# Mutating a minibinder against an Alicyclobacillus IDEAL domain protein

The target is an IDEAL domain-containing protein from Alicyclobacillus, possibly just one domain of it. Its site spans a helical face and neighboring strands and loops.

Target: MIPQDELLQLKSKLLPNGAEPVVDILSQYFQQIEPTQIILQNVPLLILGRHGMIAWIPDNGKLQKSSNPDDILKHLQTFLPSKQTLYLFVNLPELPVPEEVTQVLKEISERHRKRLMLQEKIDAALDARDRQAFLKAVQELQWLNEQENVPSHGRLPDKF

Starting binder, 88 residues: SGAEMKDLLKGILRLAKKFLKEDEGSGDTEALEELIEIIEDILDEYGDDPEVVLTDEQVEALINAMMRVLNTHPMFQPLFYLFFELTQ

Computed backbone of the complex, before any changes:
Amino acid sequence: MIPQDELLQLKSKLLPNGAEPVVDILSQYFQQIEPTQIILQNVPLLILGRHGMIAWIPDNGKLQKSSNPDDILKHLQTFLPSKQTLYLFVNLPELPVPEEVTQVLKEISERHRKRLMLQEKIDAALDARDRQAFLKAVQELQWLNEQENVPSHGRLPDKF
Amino acid sequence: SGAEMKDLLKGILRLAKKFLKEDEGSGDTEALEELIEIIEDILDEYGDDPEVVLTDEQVEALINAMMRVLNTHPMFQPLFYLFFELTQ
């Protein structure tokens, strides 16, 4: 069991988007919240991290996994009145994530934006029946897909 | 998307191998080794396919391994949250 004041103090930290209503409902049912220093498997569990939330909450007798804040809140609103225990793992560190982790996230995001841009160019070229623009965009997309993730010490040449 | 999933799995693999090699000094490496093996098997299965579309069985195996990695290497949380978003 965790003190209600300790749960409410989480709101003074950097919470992920949509976590404030989740903290509010946890504080309302504080007697059912069991803090844990390890991530348990096969139990009702909420992981509250700096970049998001992950939850396993029973629905129809089966643990339902979700990371969407609105879905998590909806499941908690049904689950917590049943007086069952929810385990809570809090990882809200003040220190930034390692640079290597941030680099991978940036690479994934940048490659995704480039793919969306190229896909939009392909669609526009098809609508305009522009063969040259179509072939160029398809070639650039194929090149992007053939590239490996950016090496740790350098960037790939900008050919796109 | 399947292309984002492939990029993510490759990124996780690269970091997991890096941390495994560095021997965190205080952590059990078994969870990282299991995650690496699962990801390598998946990437080998898809080969040069630019998109990875995971089966339910592959998703479950990755989730279980990722949860164990978080117990010893919590810095992976942002990457694993992205994995969950991509499998929703």

All structures and binding effects here are computed, and none has been tested experimentally. Each trial modifies the best design so far. Mutated residues belong to the binder, and the residues they contact belong to the target.

## Trial 1: E4R/K10N

Problem: In helix 1, E4 rests against H112 and K10 grazes N149. What do arginine and asparagine do?

Solution: Predicted affinity is essentially unchanged. R4 still meets H112, suggesting that charge matters little here, and N10 stays peripheral.

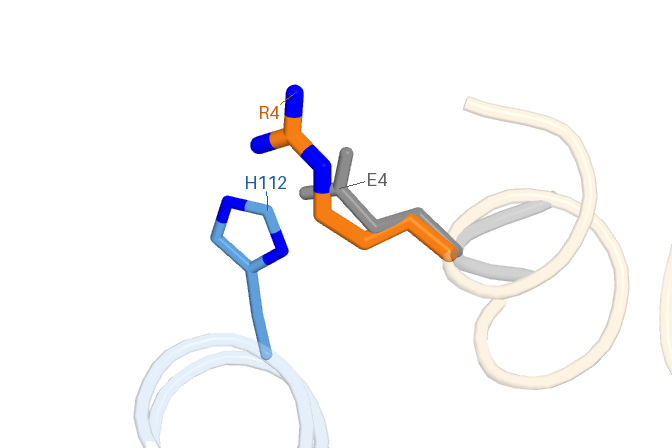
E4R beside target H112, with the old side chain gray, the new one orange and target residues blue. In every panel, a dashed line is a polar contact in that particular model; only those that persist from model to model count as bonds in the text.

## Trial 2: D7E/G11K

Problem: In helix 1, D7 forms salt bridges with R111 and R115, while G11 skims V104. Is there room for longer side chains?

Solution: The variant is predicted to bind much more weakly. K11 pairs with E107, but E7 loses R115 and approaches negatively charged E148. Binder L8 also leaves I108, so added bulk may disturb the helix's seating.

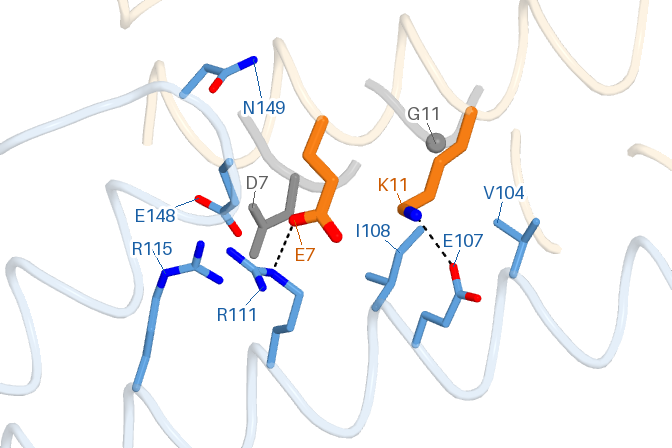
D7E/G11K with target V104, E107, R111, R115 and E148.

## Trial 3: L15F/Q77R

Problem: L15 in helix 1 lies against E100, V101 and V104; Q77 in helix 4 hydrogen-bonds to N91. What if both grow?

Solution: The pair is expected to reduce affinity sharply. The binder cannot be placed reliably, leaving the cause unresolved.

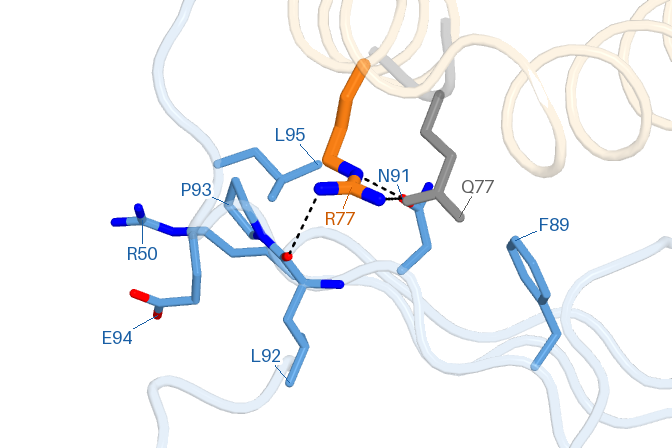
Q77R near target R50, F89 and N91.

## Trial 4: L15F/L79I

Problem: L15 shares V101 and V104 with L79 of helix 4, which also touches L105. Can other hydrophobic shapes serve?

Solution: Much weaker binding is predicted, again without a trustworthy pose. L15F, common to both trials, may be too bulky, though it is never tested alone.

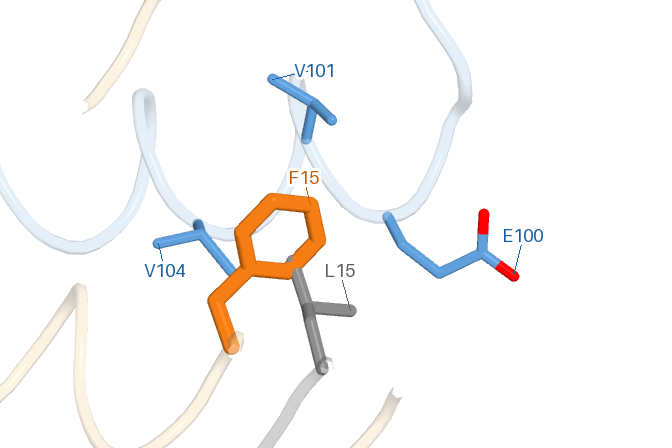
L15F with target E100, V101 and V104.

## Trial 5: L20K/L70M

Problem: L20 in helix 1 has no lasting contact, while L70 in helix 3 touches I39. How do lysine and methionine fare?

Solution: Expected affinity holds about level. K20 makes no steady contact and M70 loses I39, perhaps offset by binder I63 reaching W56.

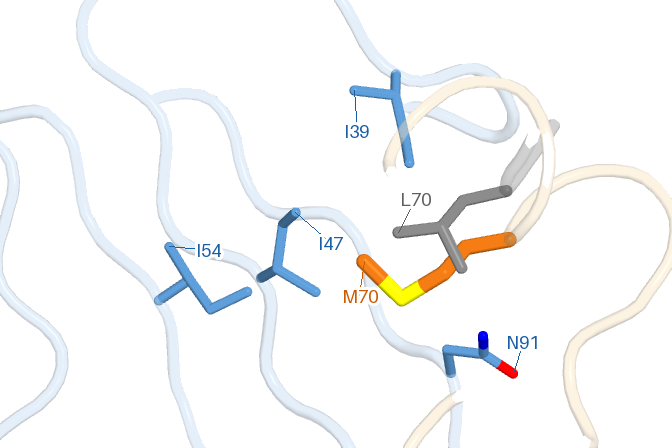
L70M among target I39, I47, I54 and N91.

## Trial 6: L15E/E85L

Problem: L15 covers V101 and V104 beside E100; E85 in helix 4 lacks a steady partner. What if they trade side chains?

Solution: The swap is expected to reduce affinity greatly, and no dependable pose emerges. A carboxylate plausibly suits neither the valines nor acidic E100.

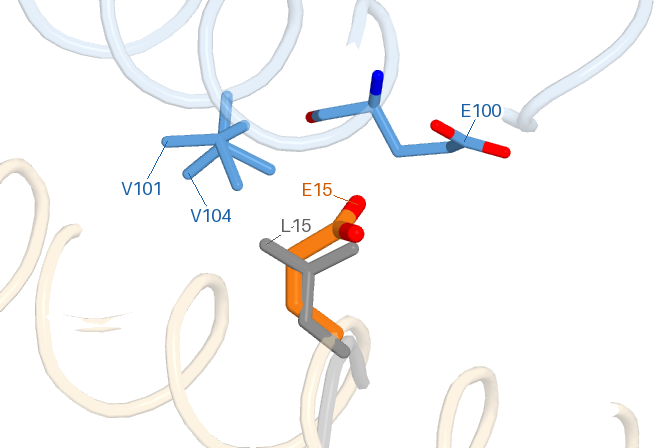
L15E laid onto the earlier design's pose, with target E100, V101 and V104.

## Trial 7: E4I/Y81F

Problem: E4 touches H112, and Y81 in helix 4 lies against I54 while hydrogen-bonding to the G49 and G52 backbone. What follows from removing their polar groups?

Solution: This design is predicted to bind more tightly, and both mutations carry forward. I4 keeps H112, while F81 gives up the hydrogen bonds and adds M53. Nonpolar packing may outweigh those bonds, but either mutation could be responsible.

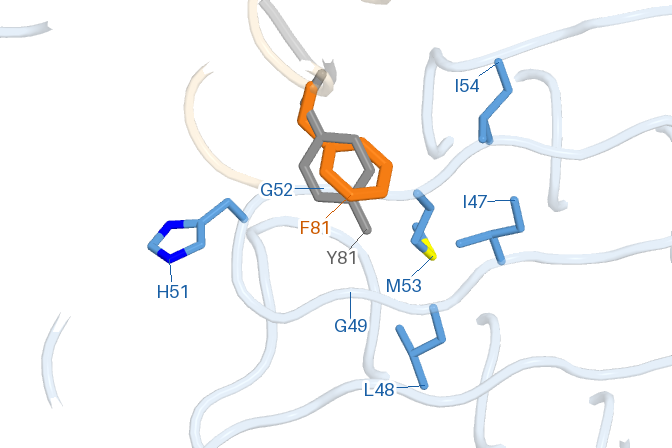
Y81F against target G49, G52, M53 and I54.

## Trial 8: L79W/L82I

Problem: In helix 4, L79 contacts V101, V104 and L105, and L82 brushes L105. How do tryptophan and isoleucine fit?

Solution: The model predicts much weaker binding. W79 keeps those partners and I82 packs against L105, but the binder shifts and its L8 loses I108. The large indole may displace helix 1.

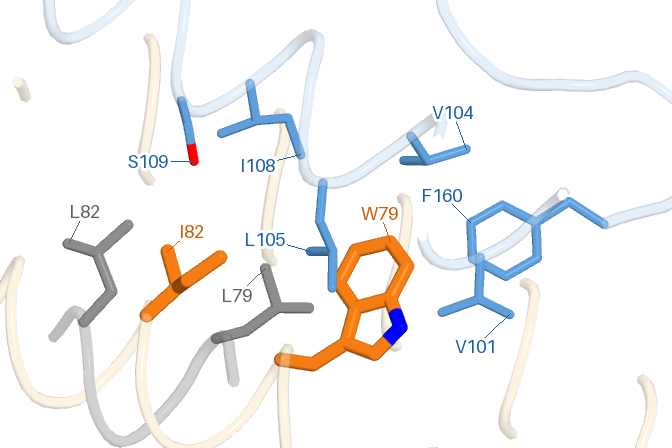
L79W/L82I with target V101, V104, L105 and I108.

## Trial 9: I4L/Q77M

Problem: I4 meets H112, and Q77 hydrogen-bonds to N91 and the R50 backbone. What do leucine and methionine offer?

Solution: The pair is expected to enhance affinity and joins F81 in the best design so far. L4 retains H112, while M77 settles against I47, F89 and N91. Covering this hydrophobic strand surface probably helps, although I4L may contribute.

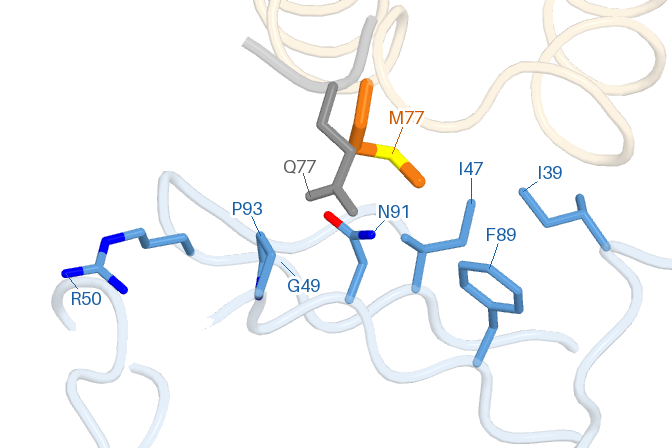
Q77M with target I47, R50, F89 and N91.

## Trial 10: D7E/N64T

Problem: D7 pairs with R111 and R115; N64 in helix 3 packs against Q41 and makes a backbone hydrogen bond with it. Do these modest substitutions matter?

Solution: Predicted affinity falls steeply. E7 keeps its salt bridges but again nears E148, suggesting repulsion. T64 retains the hydrogen bond and loses the packing.

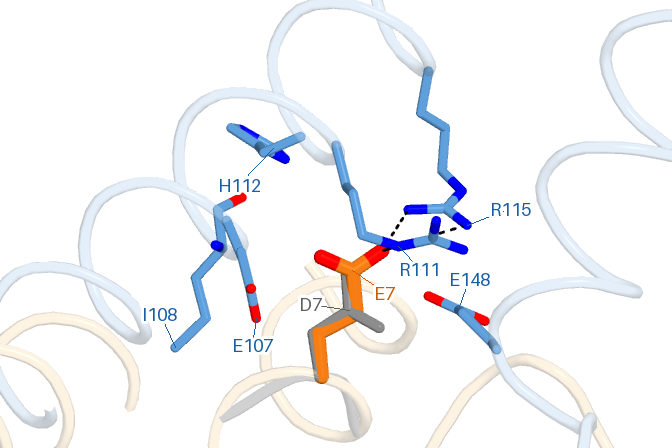
D7E with target R111, R115 and E148.

## Trial 11: D7W/M75Q

Problem: D7 faces the arginines, and M75 in helix 4 touches P98 and V101. What do an aromatic ring and an amide bring?

Solution: They are expected to reduce affinity substantially. W7 spreads across R111, H112, R115 and L144 but cannot form salt bridges, and Q75 loses V101. Either loss could matter.

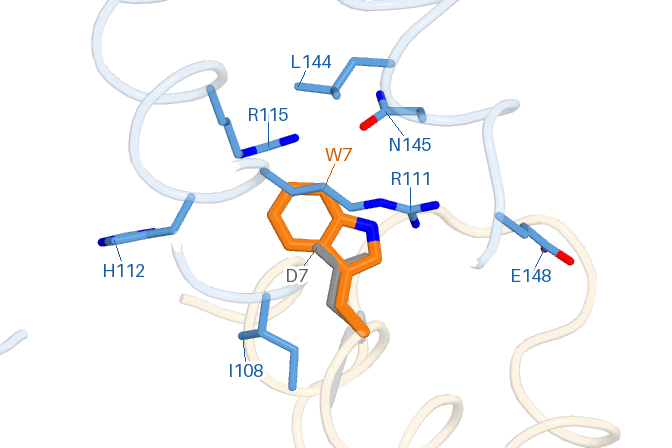
D7W among target R111, H112, R115 and L144.

## Trial 12: K6R/N71D

Problem: K6 in helix 1 has no stable partner. N71 in helix 3 touches I38 and hydrogen-bonds to the I39 backbone. How do arginine and aspartate compare?

Solution: The variant is predicted to bind far more weakly. R6 merely grazes E148, while D71 disengages, probably because aspartate lacks asparagine's hydrogen-bond donor.

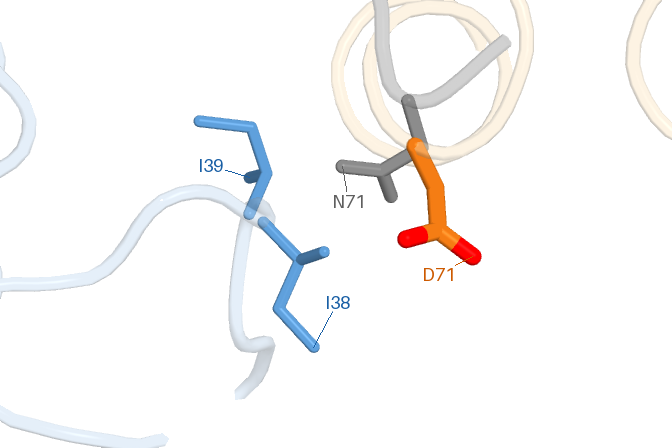
N71D beside target I38 and I39.

## Trial 13: D7V/P78V

Problem: D7 holds R111 and R115, and P78 in helix 4 touches V97. What does valine do at both?

Solution: A large drop in affinity is expected. V7 contacts I108 and R111, and V78 meets H51 and L105. This packing apparently cannot replace the salt bridges, though losing proline may also hurt.

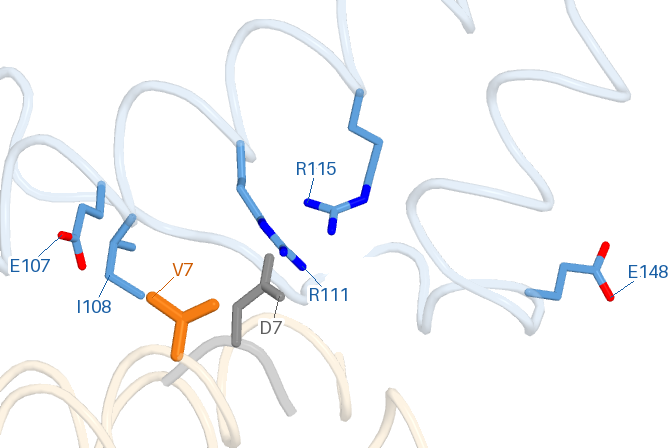
D7V with target I108, R111 and R115.

## Trial 14: A3S/M77Q

Problem: A3 in helix 1 touches R115, and M77 covers I47 and F89. What happens when both turn polar?

Solution: The design is predicted to bind more weakly. S3 keeps R115, while Q77 regains its hydrogen bonds but leaves I47 and F89. Alongside trial 9, this points to methionine's packing as useful.

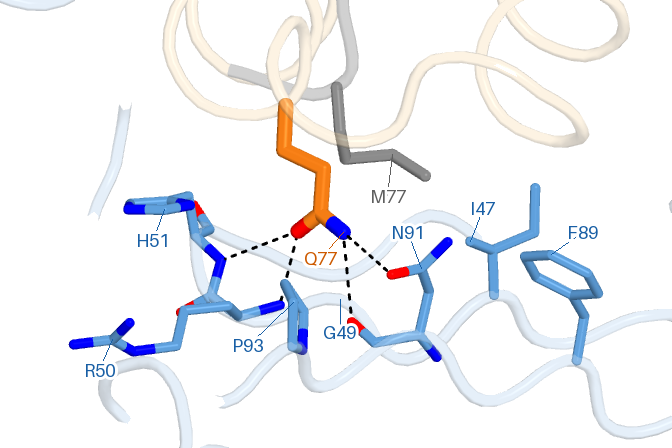
M77Q with target I47, R50, F89 and N91.

## Trial 15: K6Q/P50D

Problem: K6 lacks a steady contact, and P50, in a binder loop, touches N145. What do glutamine and aspartate change?

Solution: Predicted binding barely moves. Neither new residue holds a contact, so N145 seems dispensable.

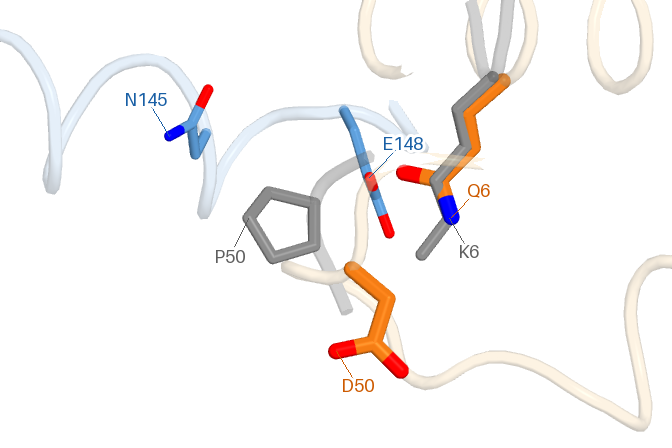
P50D/K6Q near target N145 and E148.

## Trial 16: D7W/E60K

Problem: D7 pairs with R111 and R115, and E60 in helix 3 with K65. What if both acids are replaced?

Solution: Much weaker binding is predicted. W7 packs as in trial 11 and K60 has no partner. Losing salt bridges at both positions is the likely cost.

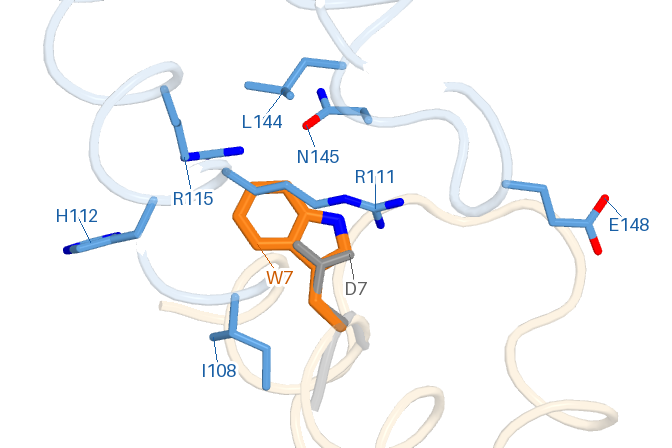
D7W against target R111, H112, R115 and L144.

## Trial 17: L4M/I42V

Problem: L4 lies against H112, while I42 in helix 2 has no lasting target contact. How do methionine and valine perform?

Solution: Expected affinity stays about the same. M4 adds I108 without evident benefit, and V42 remains outside the interface.

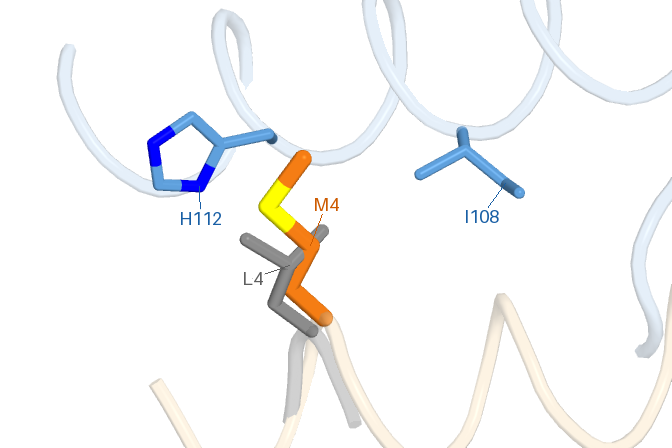
L4M with target I108 and H112.

## Trial 18: L4G/G11T

Problem: L4 contacts H112, and G11 just reaches V104. What if one shrinks and the other grows?

Solution: The pair is expected to reduce affinity markedly. G4 loses H112, T11 packs against V104, and binder R14 loses its salt bridge to E107. Glycine may loosen helix 1, or threonine may crowd it.

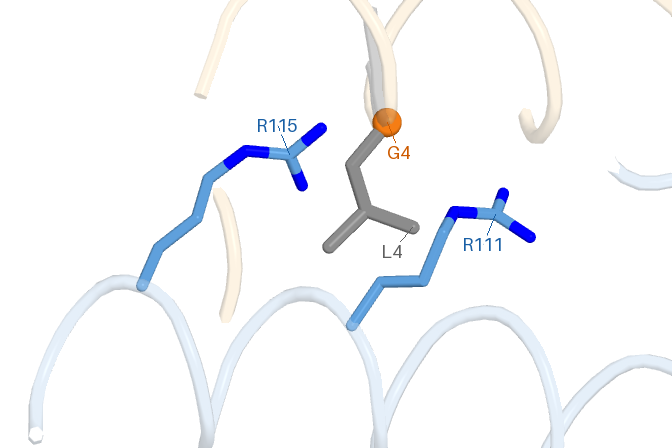
L4G near target R111 and R115, with the old binder laid onto the new pose.

## The final design

The best design comes from trial 9 and carries E4L/Q77M/Y81F. It is predicted to bind much more tightly than the start, with a confidently modeled interface.

Final sequence: SGALMKDLLKGILRLAKKFLKEDEGSGDTEALEELIEIIEDILDEYGDDPEVVLTDEQVEALINAMMRVLNTHPMFMPLFFLFFELTQ

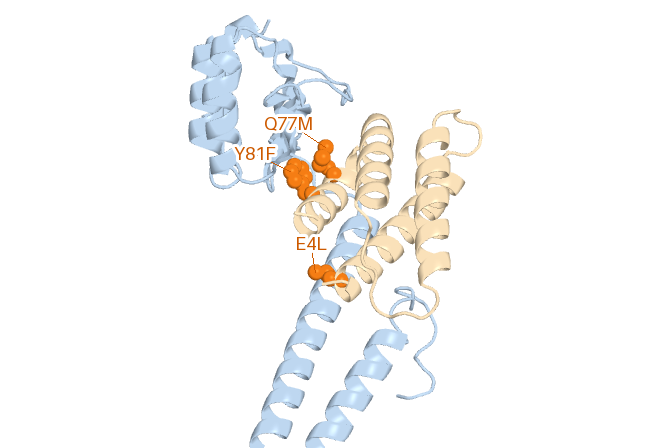
The final complex, with the target pale blue, the binder pale orange and changed side chains as orange spheres.

## What this target wants

The predictions favor hydrophobic binder side chains over the target's strands: methionine at 77 against I47 and F89, and phenylalanine at 81 against M53 and I54. Along the target's helix, they favor leucines at 15 and 79 over the surface around V101, and leucine or methionine at 4 against H112. Among polar contacts, they favor keeping aspartate at 7 for R111 and R115, and asparagine at 71 for the I39 backbone.

They argue against larger residues at binder positions 11, 15 and 79, acids at 15 and 71, glycine at 4, and replacing D7 even with glutamate. Because all mutations come in pairs, these single-position preferences remain inferences.